# Mutating a nanobody against an S23 ribosomal protein

The surface our nanobody covers is almost all helix, with a stretch of glutamines and nonpolar side chains beside a patch of arginines. It belongs to an S23 ribosomal protein from the PVC group. Every structure and outcome here is computed, so each verdict on binding is a prediction, not a measurement.

The target: MTQGYRQLEVWKQGKQIAVQIYRITNGPPWDRDWGLRDQVRRAAVSIPSNIGEGDARGSNRDSIRFFRIALGSLAELETQLEIAQEIGYLPPDQLRQLAVDLQLLGARLGALIRSRSDT

The starting nanobody: EVQLVESGGGLVQAGGSLRLFCAASGFTISDELMAWLRQAPGKRREWVALILEDGDTVYADSVKDRFTISRDNAKNTVSLQMNSLKPEDTAIYFCARSIGILRTLWGQGTQVTVSS

Modelled complex:
């Protein structure tokens, strides 16, 4: 129950972040910078994708490996969003909200990894 | 109206302790993810402690074993016990509730200052 709930919640939050990244990066100025747009979208989609892959694994050790990959993509996305804000693609208050969303997701994912490590 | 109000901040000597409180109104905290974050001068806001929907707790490495988050469902409050405080803990501390992406509710914050 608790692990299934945590996996679903982490996956849902990761998916919602990826959807919001696509909405945010649709149109100007992002449509003139395909390189950064592609990187941001790829990192964002990788988060829920690796959570889902870890959920499908038959052992906790394998699940944790994919969850750690998702954490790496989360850190990558945080970096890219800070760059985007500094070059004027993202309003500061929107970055602040996204940064907190990413931090809370990372902490939830860390808790999931810890619970899987205890078995 | 949904509100979070932080209290309990102040000036404390290094090595001391302080307890912060977050009073919630307009919603029930019992099944919510609640968080404490902090923002030091010149730094971005960073999380320090979470209490998850199922009651499990998560801490940032920088505060682990020194800070304890808890909630009191009867009083509809979340608290943060901060022990062994260091000057680098100086920050405005915020209570937060996340109800979705781009939908995090914040309190106004309470200042904690740790003198050396």
């Amino acid at each position: 129950m608790t692990q299934g709930y945590r996996q679903l919640e982490v996956w849902k939050q990761g998916k919602q972040i990826a959807v919001q990244i696509y909405r945010i990066t649709n149109g100007p100025p992002w449509d003139r910078d395909w390189g950064l747009r592609d990187q941001v979208r790829r990192a964002a989609v990788s988060i829920p994708s690796n959570i889902g892959e870890g959920d499908a694994r038959g052992s906790n050790r394998d699940s944790i490996r994919f969850f750690r990959i998702a954490l790496g993509s989360l850190a990558e996305l945080e970096t890219q969003l800070e760059i985007a804000q500094e070059i004027g693609y993202l309003p500061p208050d929107q970055l602040r909200q996204l940064a907190v969303d990413l931090q809370l997701l990372g902490a939830r994912l860390g808790a999931l990894i810890r619970s899987r490590s205890d078995t | 109206e949904v509100q979070l109000v932080e209290s309990g901040g102040g000036l404390v000597q290094a090595g001391g302790s302080l307890r912060l409180f977050c009073a919630a109104s307009g919603f029930t905290i019992s099944d919510e993810l609640m968080a404490w974050l902090r923002q030091a001068p010149g730094k971005r806001r960073e999380w320090v402690a979470l209490i998850l929907e199922d009651g499990d707790t998560v801490y940032a490495d920088s505060v682990k074993d020194r800070f304890t988050i808890s909630r009191d469902n009867a009083k509809n409050t979340v608290s943060l016990q901060m022990n062994s405080l260091k000057p680098e803990d100086t920050a405005i501390y915020f209570c937060a509730r996340s109800i979705g992406i781009l939908r995090t509710l914040w309190g106004q914050g309470t200042q904690v200052t740790v003198s050396s």

Numbering runs sequentially along each chain, without an antibody scheme. At the outset, the binder's CDR3 loop lies around target Q20 and D101, its framework covers target V100 and Q103, and its acidic CDR2 faces target R6 and R108. Each mutation is made in the binder, on the running best.

## L to I at position 50, L to Y at position 102

Would these mutations in CDR2 and CDR3 be a step backward? Yes, predicted binding worsens. I50 keeps the leucine's contact with target L104 but loses A107. Y102 reaches farther, adding target I24 and Q94, while binder D56 lets go of target R6. Neither mutation can be blamed alone, and we keep the starting design.

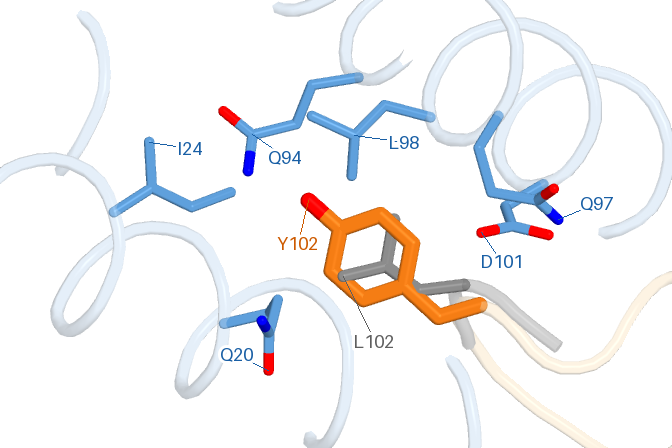
L to Y at position 102 near target Q20, I24, Q94 and L98, with the old side chain gray, the new one orange and target residues blue. Each close-up shows one of several predicted models, with close polar atoms joined by dashes; the text follows the consensus of the predictions, so the two can differ.

## I to V at position 101, R to Y at position 103

Is this CDR3 mutant a weaker or stronger partner for the target? Far weaker, the prediction says, with no reliable placement on the target. I101 nestles against target Q16, I17, Q20 and D101, while R103 only grazes target Q97. The shorter valine might underfill its site, but the tyrosine could equally be responsible.

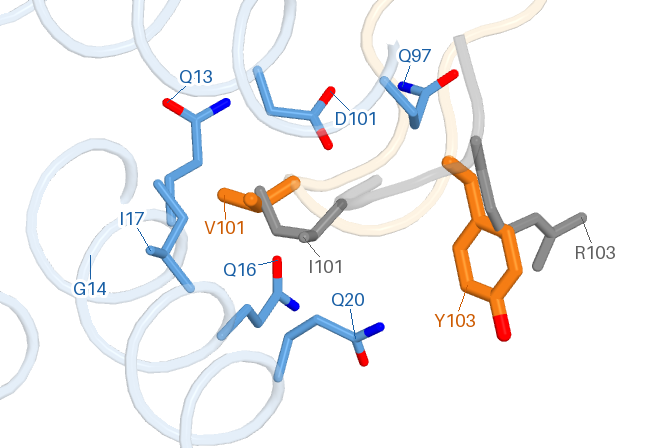
I to V at position 101 and R to Y at position 103, with target Q16, I17, Q20 and Q97.

## I to T at position 99

Does this mutant bind more tightly than the running best? Yes, it is predicted to, and it becomes the running best. Neither residue at this CDR3 position steadily touches the target. Binder V58 gains target A107, while binder D54 and D56 lose their salt bridges to target R6. The contacts leave the gain unexplained, though the smaller, polar threonine may help the loop settle.

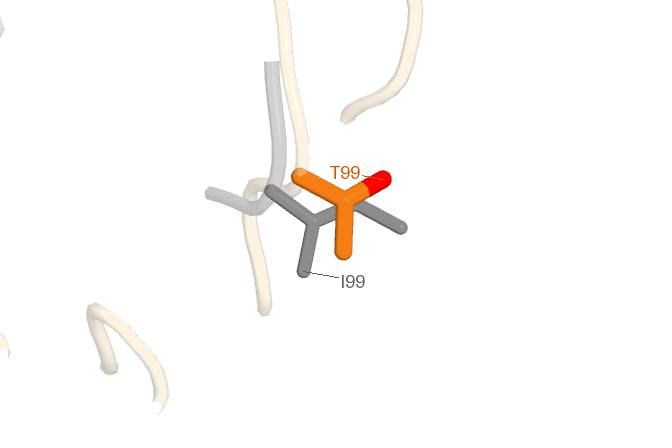
I to T at position 99, with no target residue near enough to draw.

## I to M at position 101, R to M at position 103

Would a pair of methionines set the binder back? Yes, predicted binding falls sharply, and no convincing complex forms. Flexible methionine may fit target I17 and Q20 less snugly than branched isoleucine, but the charge at binder position 103 disappears too, so the cause stays open.

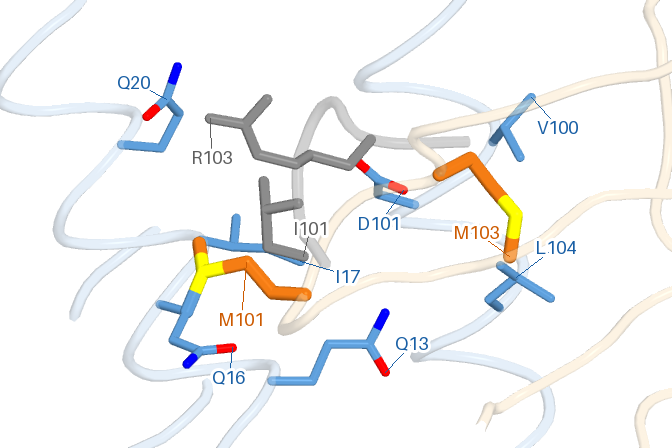
Methionines at positions 101 and 103, with target Q16, I17, Q20 and D101.

## L to P at position 102

Does proline make a weaker or stronger partner? Apparently neither, as modelled, so leucine stays. L102 rests on target Q20 and L98 and hydrogen-bonds through its backbone to target D101. Proline, which has no backbone NH, merely brushes Q20 and D101. Binder W47 gains target L104 and binder D54 recovers target R6, which may compensate.

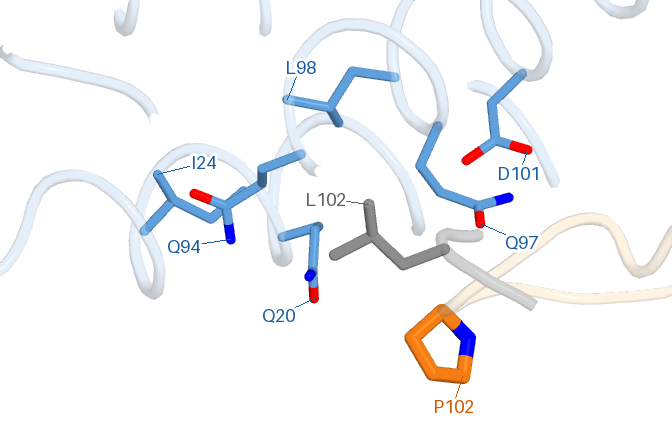
L to P at position 102, with target Q20, L98 and D101.

## L to K at position 33, G to L at position 100

Does this mutant hold the target more tightly than the running best? No, predicted binding is far weaker, with no trustworthy arrangement of the chains. L33, in CDR1, skims target L104 and R108, where lysine could meet repulsion from the arginine. G100 lies close to target Q16 and D101, where leucine might crowd the loop. Either could account for the loss.

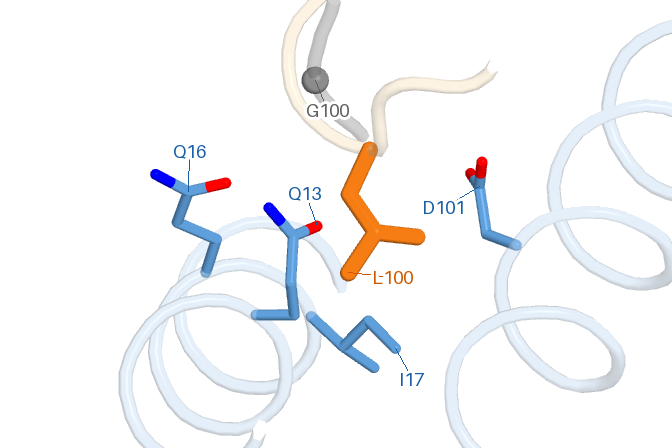
G to L at position 100 beside target Q16 and D101, with the mutant laid onto the earlier design's pose.

## V to F at position 58

Would phenylalanine in CDR2 be a step backward? Yes, modelled binding worsens. The ring keeps valine's contact with target A107 and adds G110, and salt bridges to target R6 return. However, binder L50 loses target L104, and binder T104 loses its backbone bond to target Q97. The extra bulk may shift the whole binder.

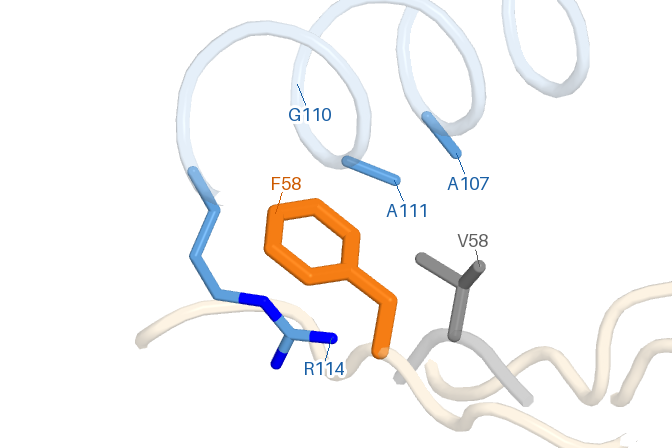
V to F at position 58, with target A107, G110 and A111.

## T to S at position 104

Is the serine mutant a weaker or stronger partner? Much weaker, it appears from the prediction. This CDR3 residue keeps its backbone hydrogen bond to target Q97 and even adds a bond to target D101. Farther off, binder W47 loses its backbone bond to target Q103, and binder V58 leaves target A107. Threonine's methyl group may steady the loop, but the local contacts don't explain so large a drop.

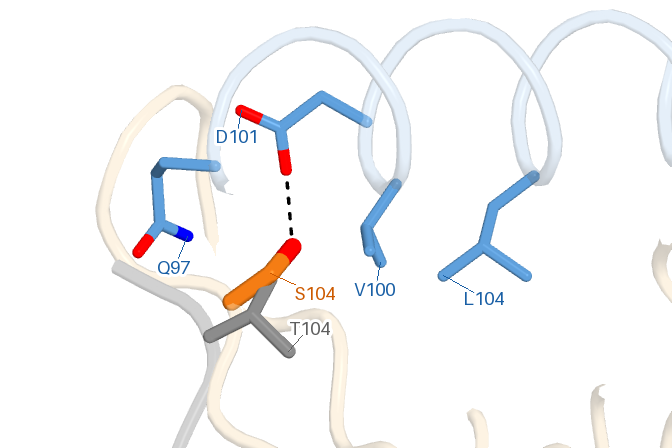
T to S at position 104, with target Q97, V100 and D101.

## L to D at position 52, S to Q at position 98

Does this mutant bind more tightly than the running best? Yes, by prediction, and both mutations are carried forward. In CDR2, L52 leans on target R108, whereas D52 forms a salt bridge with target R6. In CDR3, S98 hardly reaches target L104, whereas the longer Q98 packs against it and hydrogen-bonds to target Q13 and D101. Both plausibly suit their polar neighbors, though we cannot divide the credit.

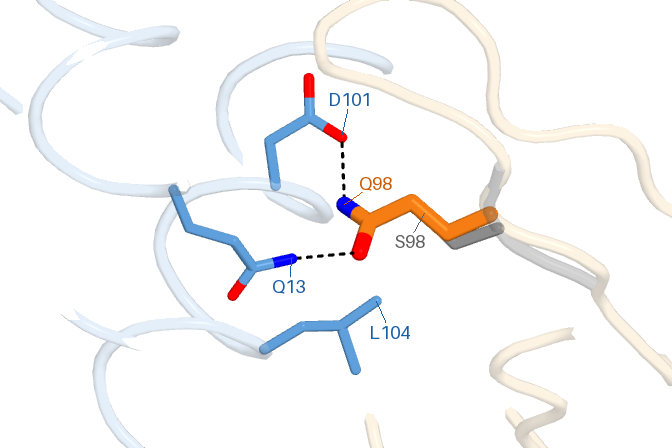
S to Q at position 98, with target Q13, D101 and L104.

## I to F at position 29, I to G at position 101

Would these mutations cost the binder ground? Yes, predicted binding worsens. Position 29, in CDR1, has no lasting target contact before or after. Glycine gives up the isoleucine's packing and only grazes target K12 and Q16, while binder Q98 loses its bond to target D101. The missing side chain is the likelier cause, though it is not tested alone.

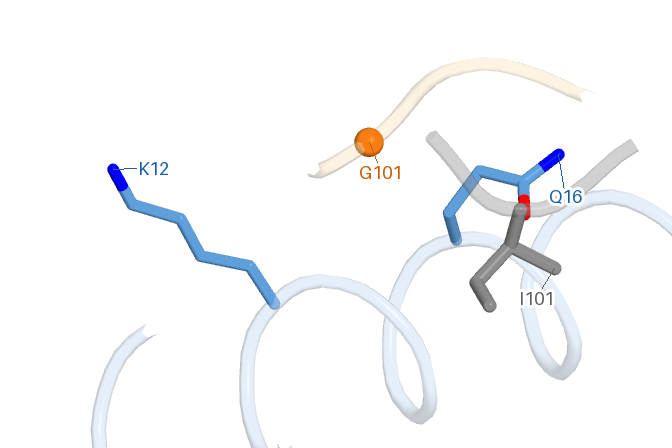
I to G at position 101 near target K12 and Q16, with the old binder laid onto the new pose.

## D to E at position 52, D to N at position 54

Is this CDR2 mutant a weaker or stronger partner? Neither, as computed, and the running best stands. The longer E52 switches its salt bridge from target R6 to R108, while neutral N54 gives up target Y5 and R6. One arginine pairing may be making up for another.

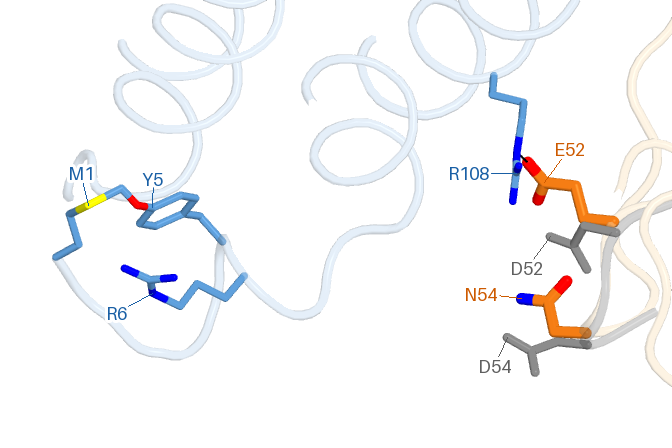
D to E at position 52 and D to N at position 54, with target Y5, R6 and R108.

## E to Y at position 32

Does tyrosine tighten the binder's hold? No, predicted binding is essentially unchanged, so glutamate stays. Neither side chain at this CDR1 position engages the target steadily. Binder R103 gains a backbone bond to target Q97 while binder Q98 loses its bond to target D101, perhaps an even trade.

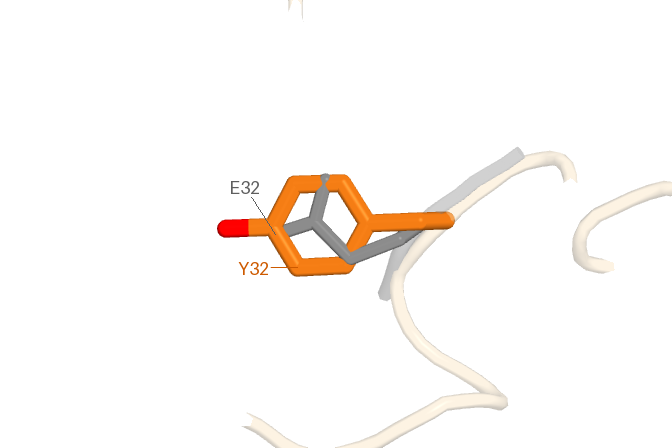
E to Y at position 32, with no target residue within drawing range.

## I to Y at position 101, R to L at position 103

Would this pair be a step backward? Yes, a large one in the prediction, which finds no dependable binding position. Tyrosine may be too bulky for isoleucine's place against target Q16, I17 and Q20. Once again, though, binder R103 is replaced as well, so we cannot separate the effects.

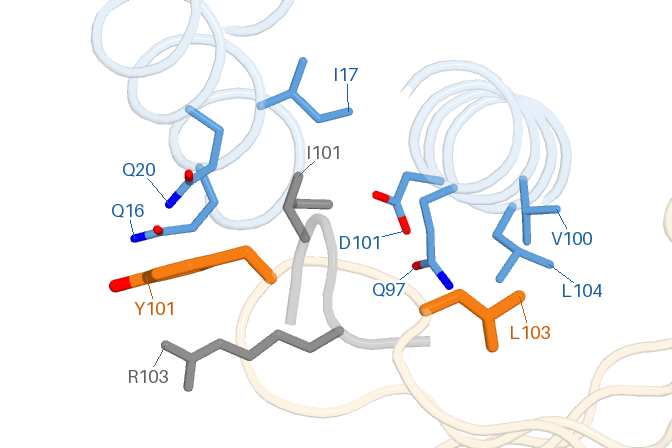
I to Y at position 101 and R to L at position 103 near target I17, Q20 and Q97, with the mutant laid onto the earlier design's pose.

## T to R at position 104

Does arginine here make a weaker or stronger partner? Far weaker, as modelled, and no credible complex emerges. In the running best, T104 hydrogen-bonds to target Q97 and D101. Arginine might seem a match for that aspartate, but both it and the smaller serine fare badly, suggesting that threonine's particular shape matters.

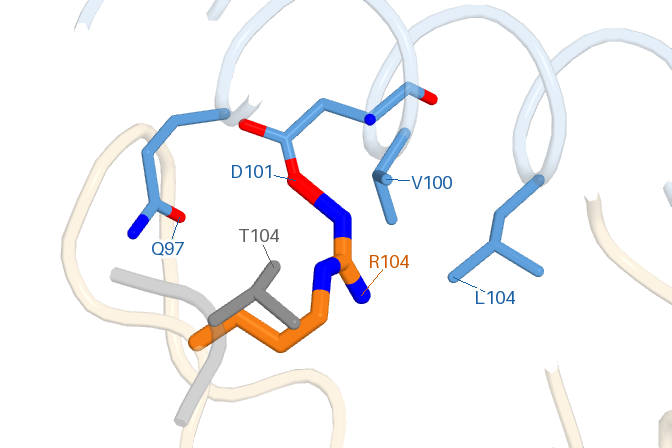
T to R at position 104, with target Q97, D101 and L104.

## L to W at position 50, L to I at position 102

Does this mutant bind more tightly than the running best? No, it is predicted to bind far more weakly, and its placement is uncertain. L50 lightly touches target L104, A107 and R108, perhaps leaving too little room for tryptophan. Isoleucine, which branches nearer the backbone, could also disturb the fit of binder position 102 against target Q20 and L98.

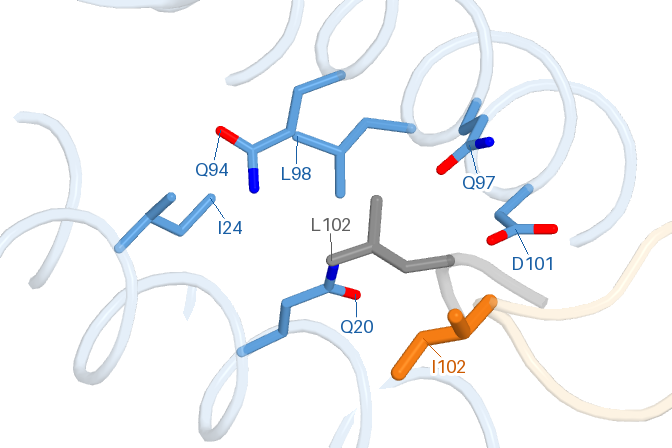
L to I at position 102, with target Q20, L98 and D101.

## R to T at position 103

Would threonine here be a step backward? Yes, predicted binding drops steeply. Arginine only brushes target Q97, and threonine only brushes Q97 and D101, although binder I101 loses target Q20. These light contacts hardly explain the drop. R103 may shape CDR3 or offset nearby negative charge, and its loss could account for the earlier mutants that replace it, without any blame on position 101.

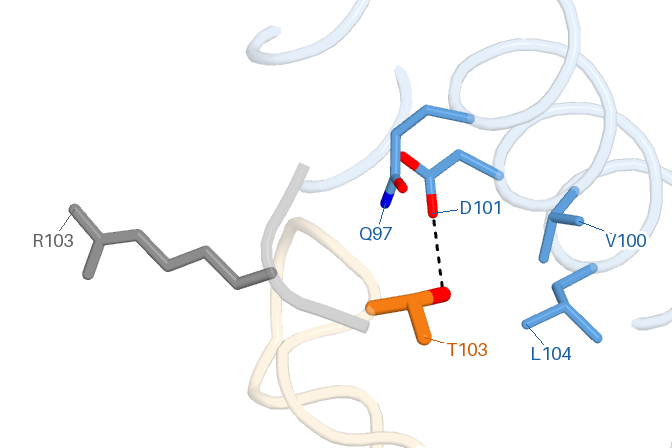
R to T at position 103 near target Q97 and D101, with the old binder laid onto the new pose.

## What this target wants

The best design carries L to D at position 52, S to Q at position 98 and I to T at position 99. It is predicted to bind better than the start, with a confidently modelled interface.

Its sequence: EVQLVESGGGLVQAGGSLRLFCAASGFTISDELMAWLRQAPGKRREWVALIDEDGDTVYADSVKDRFTISRDNAKNTVSLQMNSLKPEDTAIYFCARQTGILRTLWGQGTQVTVSS

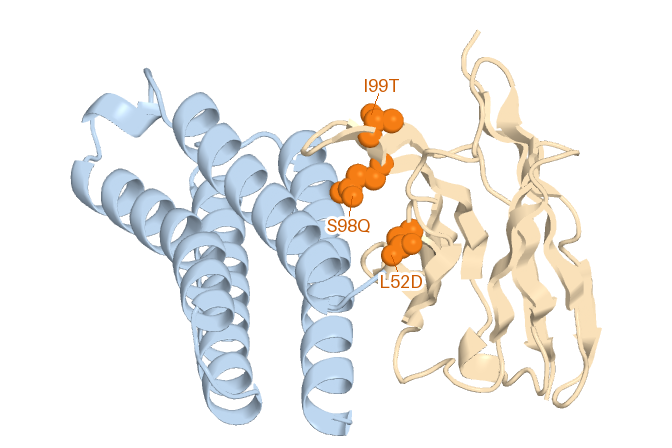
The final complex, with the target pale blue, the binder pale orange and the changed side chains as orange spheres.

The predictions favor a CDR3 fitted around target D101: glutamine at 98 for hydrogen bonds, threonine at 99, nonpolar packing at 101, arginine at 103 and threonine at 104. Position 102 accepts leucine or proline. In CDR2, they favor acidic side chains at 52, 53 and 56 facing target R6 and R108, with some freedom in the pairing, and compact valine at 58 against target A107. Framework L37, W47 and W106, never mutated here, cover the target helix from V100 to A107.

The predictions argue most clearly against replacing binder R103 or T104, and against phenylalanine at 58. Lysine at 33, bulk at 50 or 100, and substitutions at 101 also look risky, though each is tried only alongside another mutation.